The target is a Mycobacteriaceae ESAT-6-like protein.

Target sequence: MADGQQIWNFPGITASADGIRKATTMVAAEESQIKGNLTTLASIWGGASSDTYQALQLRWNTKSEAVNQALTNLANAIDQAAMDMASTESKVGARFV

Starting binder sequence: SKGILRARAKLKKYLRAQLKRVEKAGNDKKTERIVKASLAAIDDAIDPELFEANDRMNRLKNN

All structures and binding outcomes here are computed predictions, not laboratory measurements.

Round 1 puts leucine in place of Thr31, in the binder's second helix, and predicted affinity is essentially unchanged. Threonine has no lasting contact, and leucine only grazes the target's Leu74, Ala77 and Ile78. The starting design remains the running best.

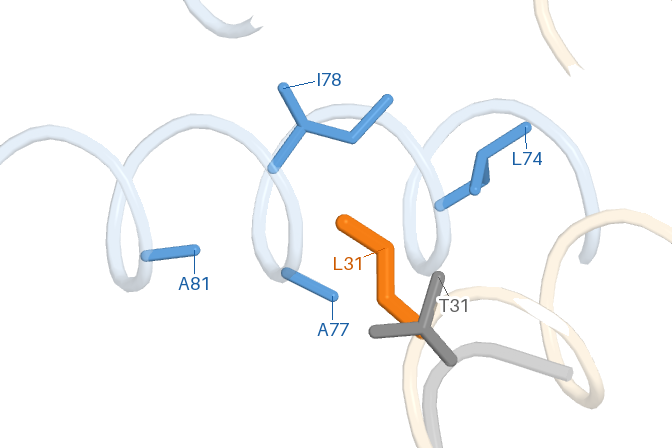
Leucine (orange) in place of Thr31 (gray), with target Leu74, Ala77, Ile78 and Ala81 (blue). Only one of the repeated predictions is pictured each time, with dashes for its possible hydrogen bonds; only those that persist from model to model count as bonds in the text.

In round 2, tryptophan in place of Lys10, in the first helix, is predicted to impair binding. Lysine only brushes target Ala23. The variant cannot be placed reliably on the target, so no new contacts explain the loss.

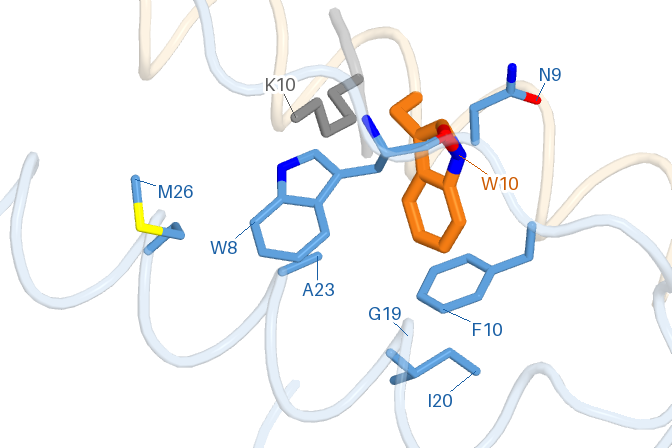
Tryptophan in place of Lys10, with target Gly19, Ile20, Ala23 and Met26.

Round 3 combines tyrosine in place of Gly3 with phenylalanine in place of Asn58, and computed binding goes down sharply. Gly3, in the first helix, lies just against target Glu30. Asn58, in the third, makes a hydrogen bond to target Asn37 that phenylalanine's ring cannot reproduce. The variant's placement is uncertain, and neither mutation can be blamed alone.

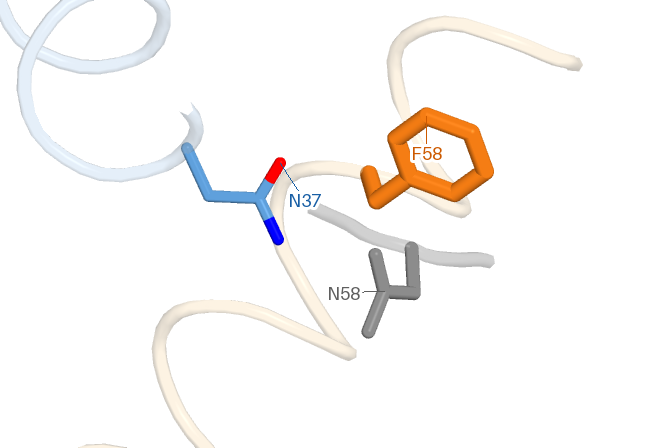
Phenylalanine in place of Asn58, overlaid on the earlier pose, with target Asn37.

With glutamate in place of Asp44 and isoleucine in place of Asn54 in round 4, predicted affinity decreases greatly. Asp44, in the second helix, grazes target Lys63, while Asn54, in the third, rests against target Ile34 and hydrogen-bonds to target Asn37. Losing that amide may matter, but the mutations come together and yield no reliable pose.

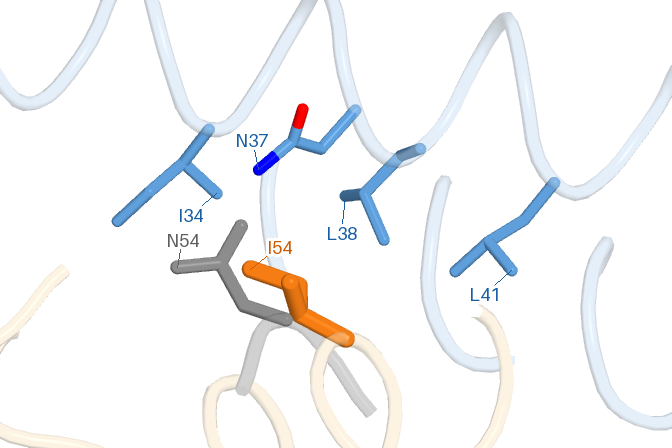
Isoleucine in place of Asn54, overlaid on the earlier pose, with target Ile34, Asn37, Leu38 and Leu41.

Round 5 puts isoleucine in place of Leu50, in the third helix, and the modelled interface improves greatly. Leucine lies against target Leu38 and Trp60, whereas isoleucine meets target Leu56, Arg59 and Trp60. The binder's neighbouring Phe51 also gains contact with target Ile34 and Trp60. Branching nearer the backbone may let both side chains fit around the tryptophan. This variant becomes the running best.

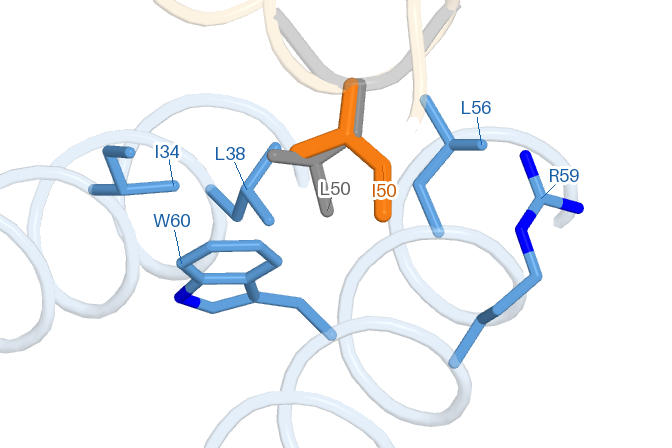
Isoleucine in place of Leu50, with target Ile34, Leu38, Leu56, Arg59 and Trp60.

In round 6, leucine in place of Gln18 and leucine in place of Thr31 are together predicted to be helpful. In the running best, both polar residues lean on target Trp8. Afterwards, Leu18 in the first helix meets target Ser16, Ile20 and Ile78, and Leu31 meets target Ala77. Leucines plausibly suit this largely nonpolar surface. Leu31 alone made little difference in round 1, but that was before Ile50, so the credit cannot be divided. Both are carried forward.

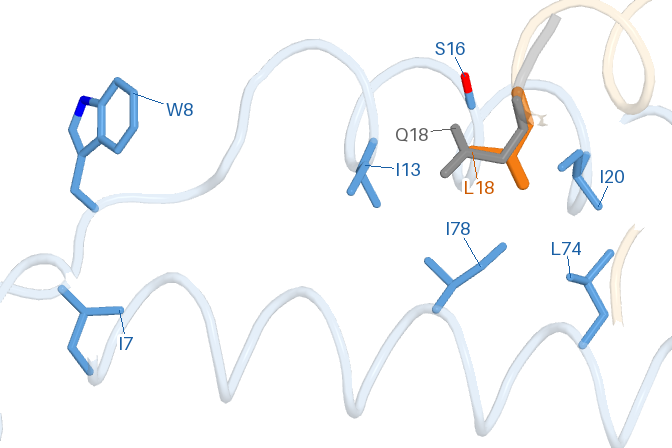
Leucine in place of Gln18, with target Trp8, Ser16, Ile20 and Ile78.

Round 7 puts histidine in place of Arg8, in the first helix, and predicted affinity increases. Both side chains lie against target Val27, and the binder's Lys10 now reaches target Met26. A compact, mostly neutral ring may suit valine better than a long charged chain, though the contacts say little. His8 joins the running best.

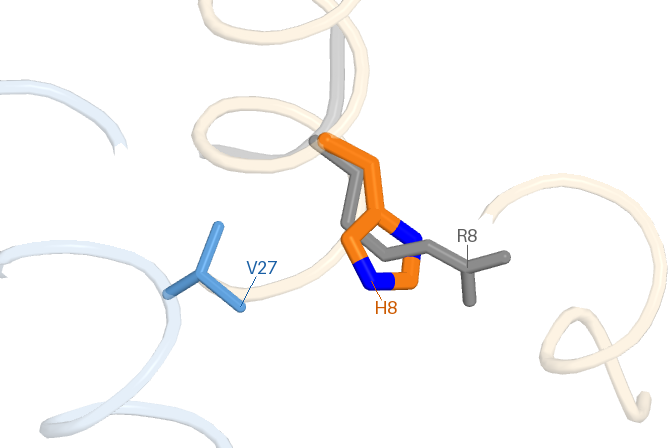
Histidine in place of Arg8, with target Val27.

Lysine in place of Tyr14, in round 8, is predicted to be harmless, with no gain. The first-helix tyrosine covers target Gly19. Lysine spans target Gly19, Ile20 and Ala23, presumably with its hydrocarbon stem, but the binder's Leu11 loses target Ile20. Tyrosine stays.

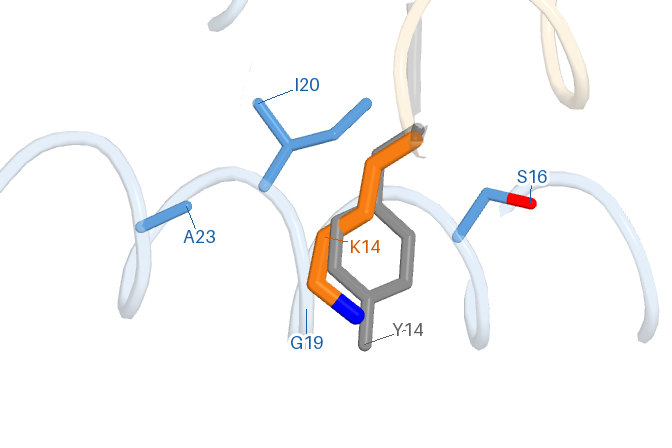
Lysine in place of Tyr14, with target Ser16, Gly19, Ile20 and Ala23.

Round 9 puts tryptophan in place of Ser38 and methionine in place of Ala41, and the modelled interface deteriorates severely. Serine's hydrogen bond to the backbone of target Ala70 gives way to tryptophan lying across target Ala70, Asn73 and Leu74. Methionine meets target Ala66, where alanine met Val67. The binder's Leu31 loses target Ala77, and its Ile34 loses target Asn73 and Leu74, suggesting that the combined bulk displaces the second helix. Neither is kept.

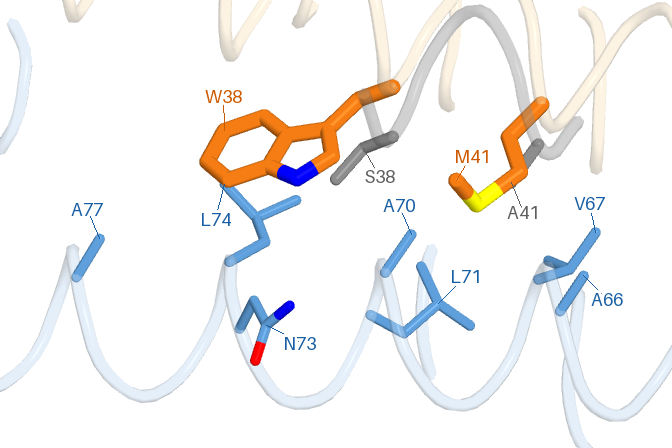
Tryptophan in place of Ser38 and methionine in place of Ala41, with target Ala66, Val67, Ala70, Asn73 and Leu74.

With methionine in place of Leu31 in round 10, computed binding holds level. Methionine keeps the contact with target Ala77 and extends to Ile78, but the extra reach brings no evident benefit, and leucine stays.

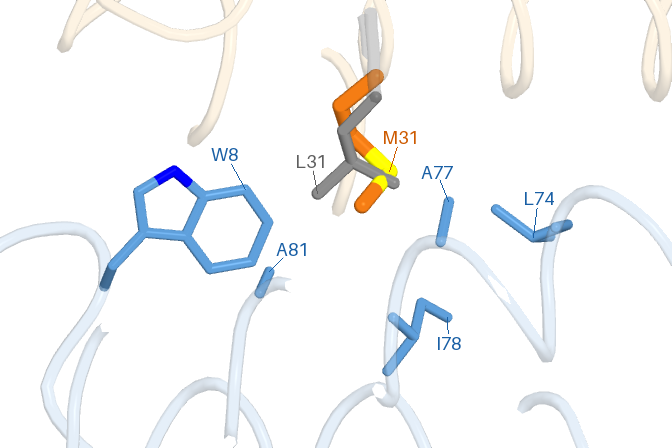
Methionine in place of Leu31, with target Trp8, Leu74, Ala77, Ile78 and Ala81.

In round 11, lysine in place of Ile4, early in the first helix, is predicted to be harmful. Isoleucine sits against target Glu30 and Ile34, while lysine finds no stable partner, despite that glutamate's opposite charge. The binder's Arg6 and Ala7 gain backbone hydrogen bonds with target Glu30, and its Lys10 leaves target Met26. Hydrophobic packing seems more useful here than charge, and Ile4 is retained.

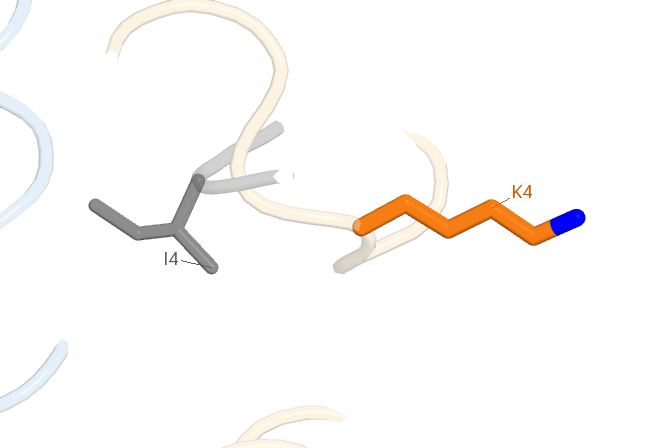
Lysine in place of Ile4, with the old binder overlaid on the new pose and no target residue near enough to draw.

Round 12 puts isoleucine in place of Leu60, and predicted affinity stays about the same. Near the end of the third helix, either side chain only skims target Leu41, so its shape probably matters little. The running best stands.

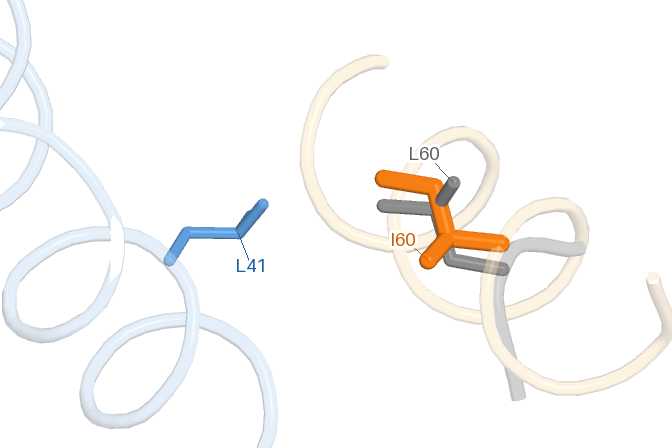
Isoleucine in place of Leu60, with target Leu41.

Tyrosine in place of Arg56, in round 13, leaves computed binding steady. This third-helix position trades a hydrogen bond to target Tyr53 for packing against target Leu41, apparently an even exchange. Arginine stays.

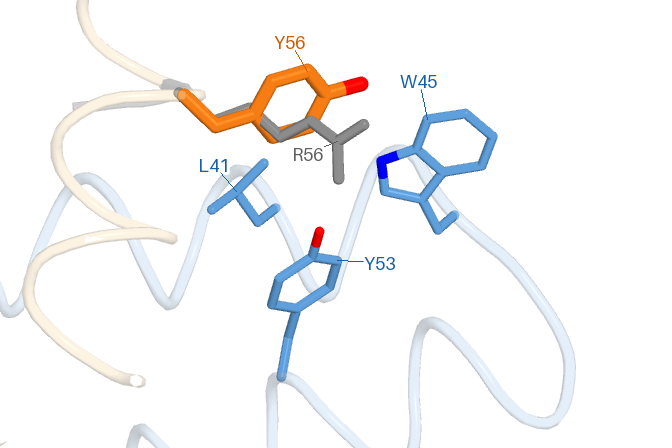
Tyrosine in place of Arg56, with target Leu41, Trp45 and Tyr53.

In round 14, valine in place of Arg56 is predicted to be harmless. Valine has no lasting target contact, though the binder's Asn58 gains a hydrogen bond to target Gln33. Together with round 13, this suggests that the bond to target Tyr53 is dispensable. The running best is unchanged.

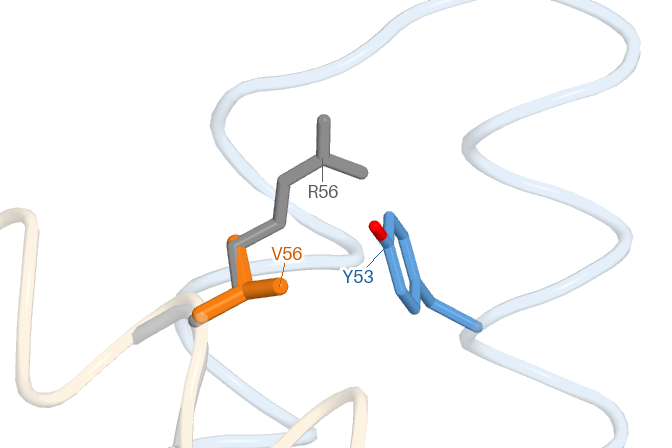
Valine in place of Arg56, with target Tyr53.

Round 15 puts glutamate in place of Asn54, and computed binding goes down. Glutamate still touches target Ile34 and hydrogen-bonds to target Asn37, but contacts shift elsewhere. The salt bridge with target Lys63 passes from the binder's Asp47 to its Asp44, and its Leu18 exchanges target Ile78 for Ile13. The longer, charged side chain may disturb how the binder sits, and it is not kept.

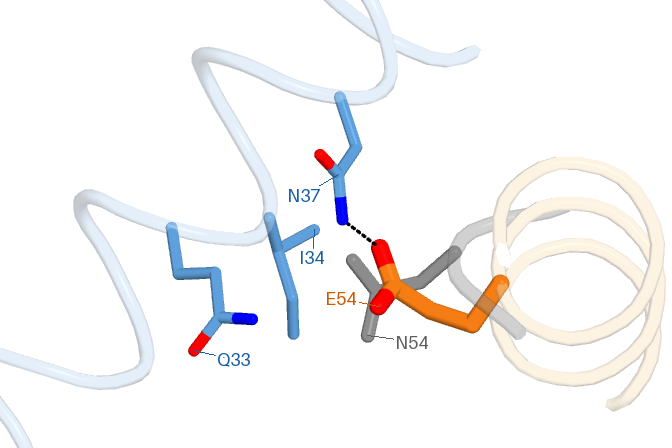
Glutamate in place of Asn54, with target Gln33, Ile34 and Asn37.

Round 16 pairs leucine in place of Tyr14 with lysine in place of Arg21, both in the first helix, and predicted affinity hardly moves. Leucine keeps target Gly19 and adds Ile20. Arginine rests on target Gly12, whereas lysine only brushes Gly12 and Ser16. The effects may be small or may cancel, and neither mutation is adopted.

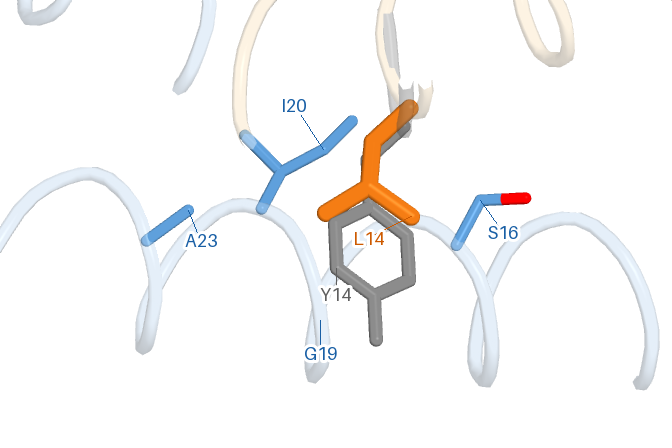
Leucine in place of Tyr14, with target Ser16, Gly19, Ile20 and Ala23.

The overall best is the round 7 design, which carries His8, Leu18, Leu31 and Ile50. Its interface is modelled with confidence, and its predicted binding is far better than that of the start.

Final binder sequence: SKGILRAHAKLKKYLRALLKRVEKAGNDKKLERIVKASLAAIDDAIDPEIFEANDRMNRLKNN

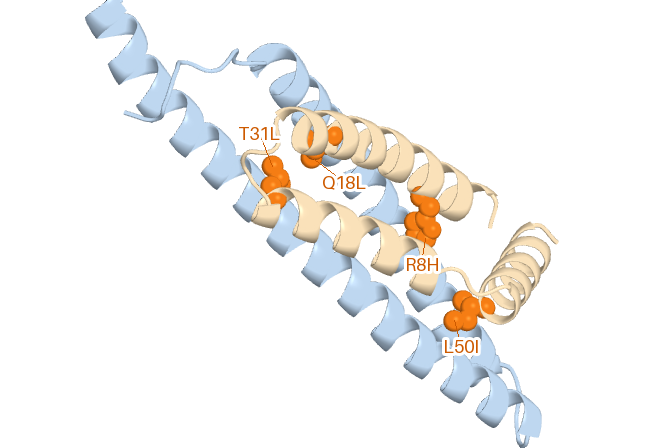
The final complex, with the target pale blue, the binder pale orange and the side chains that differ from the start as orange spheres.

The predictions favor moderately sized, mostly nonpolar side chains along this target's helices. The clearest preference is for isoleucine over leucine at binder position 50, where it joins Phe51 against target Trp60. The first helix does best with hydrophobic Ile4 against target Ile34 and compact His8 against target Val27, while its Leu11, never varied, packs broadly nearby. Leucines at binder positions 18 and 31 are favored as a pair, beside target Ile20, Ala77 and Ile78.

Polar contacts complete the modelled interface. The binder's Asn54, Asn58 and Lys61 hydrogen-bond to target Asn37, its acidic Asp47 and Glu49 pair with target Arg59, and Asp47 also reaches target Lys63. Binder positions 14, 21, 56 and 60 tolerate the replacements tried.

The predictions disfavor lysine at binder position 4, tryptophan at 10 and glutamate at 54. They also strongly disfavor these mutations, tested only in pairs: aromatic rings at 3 and 58, glutamate at 44 with isoleucine at 54, and bulky side chains at 38 and 41, where small residues appear to let the second helix lie close to the target.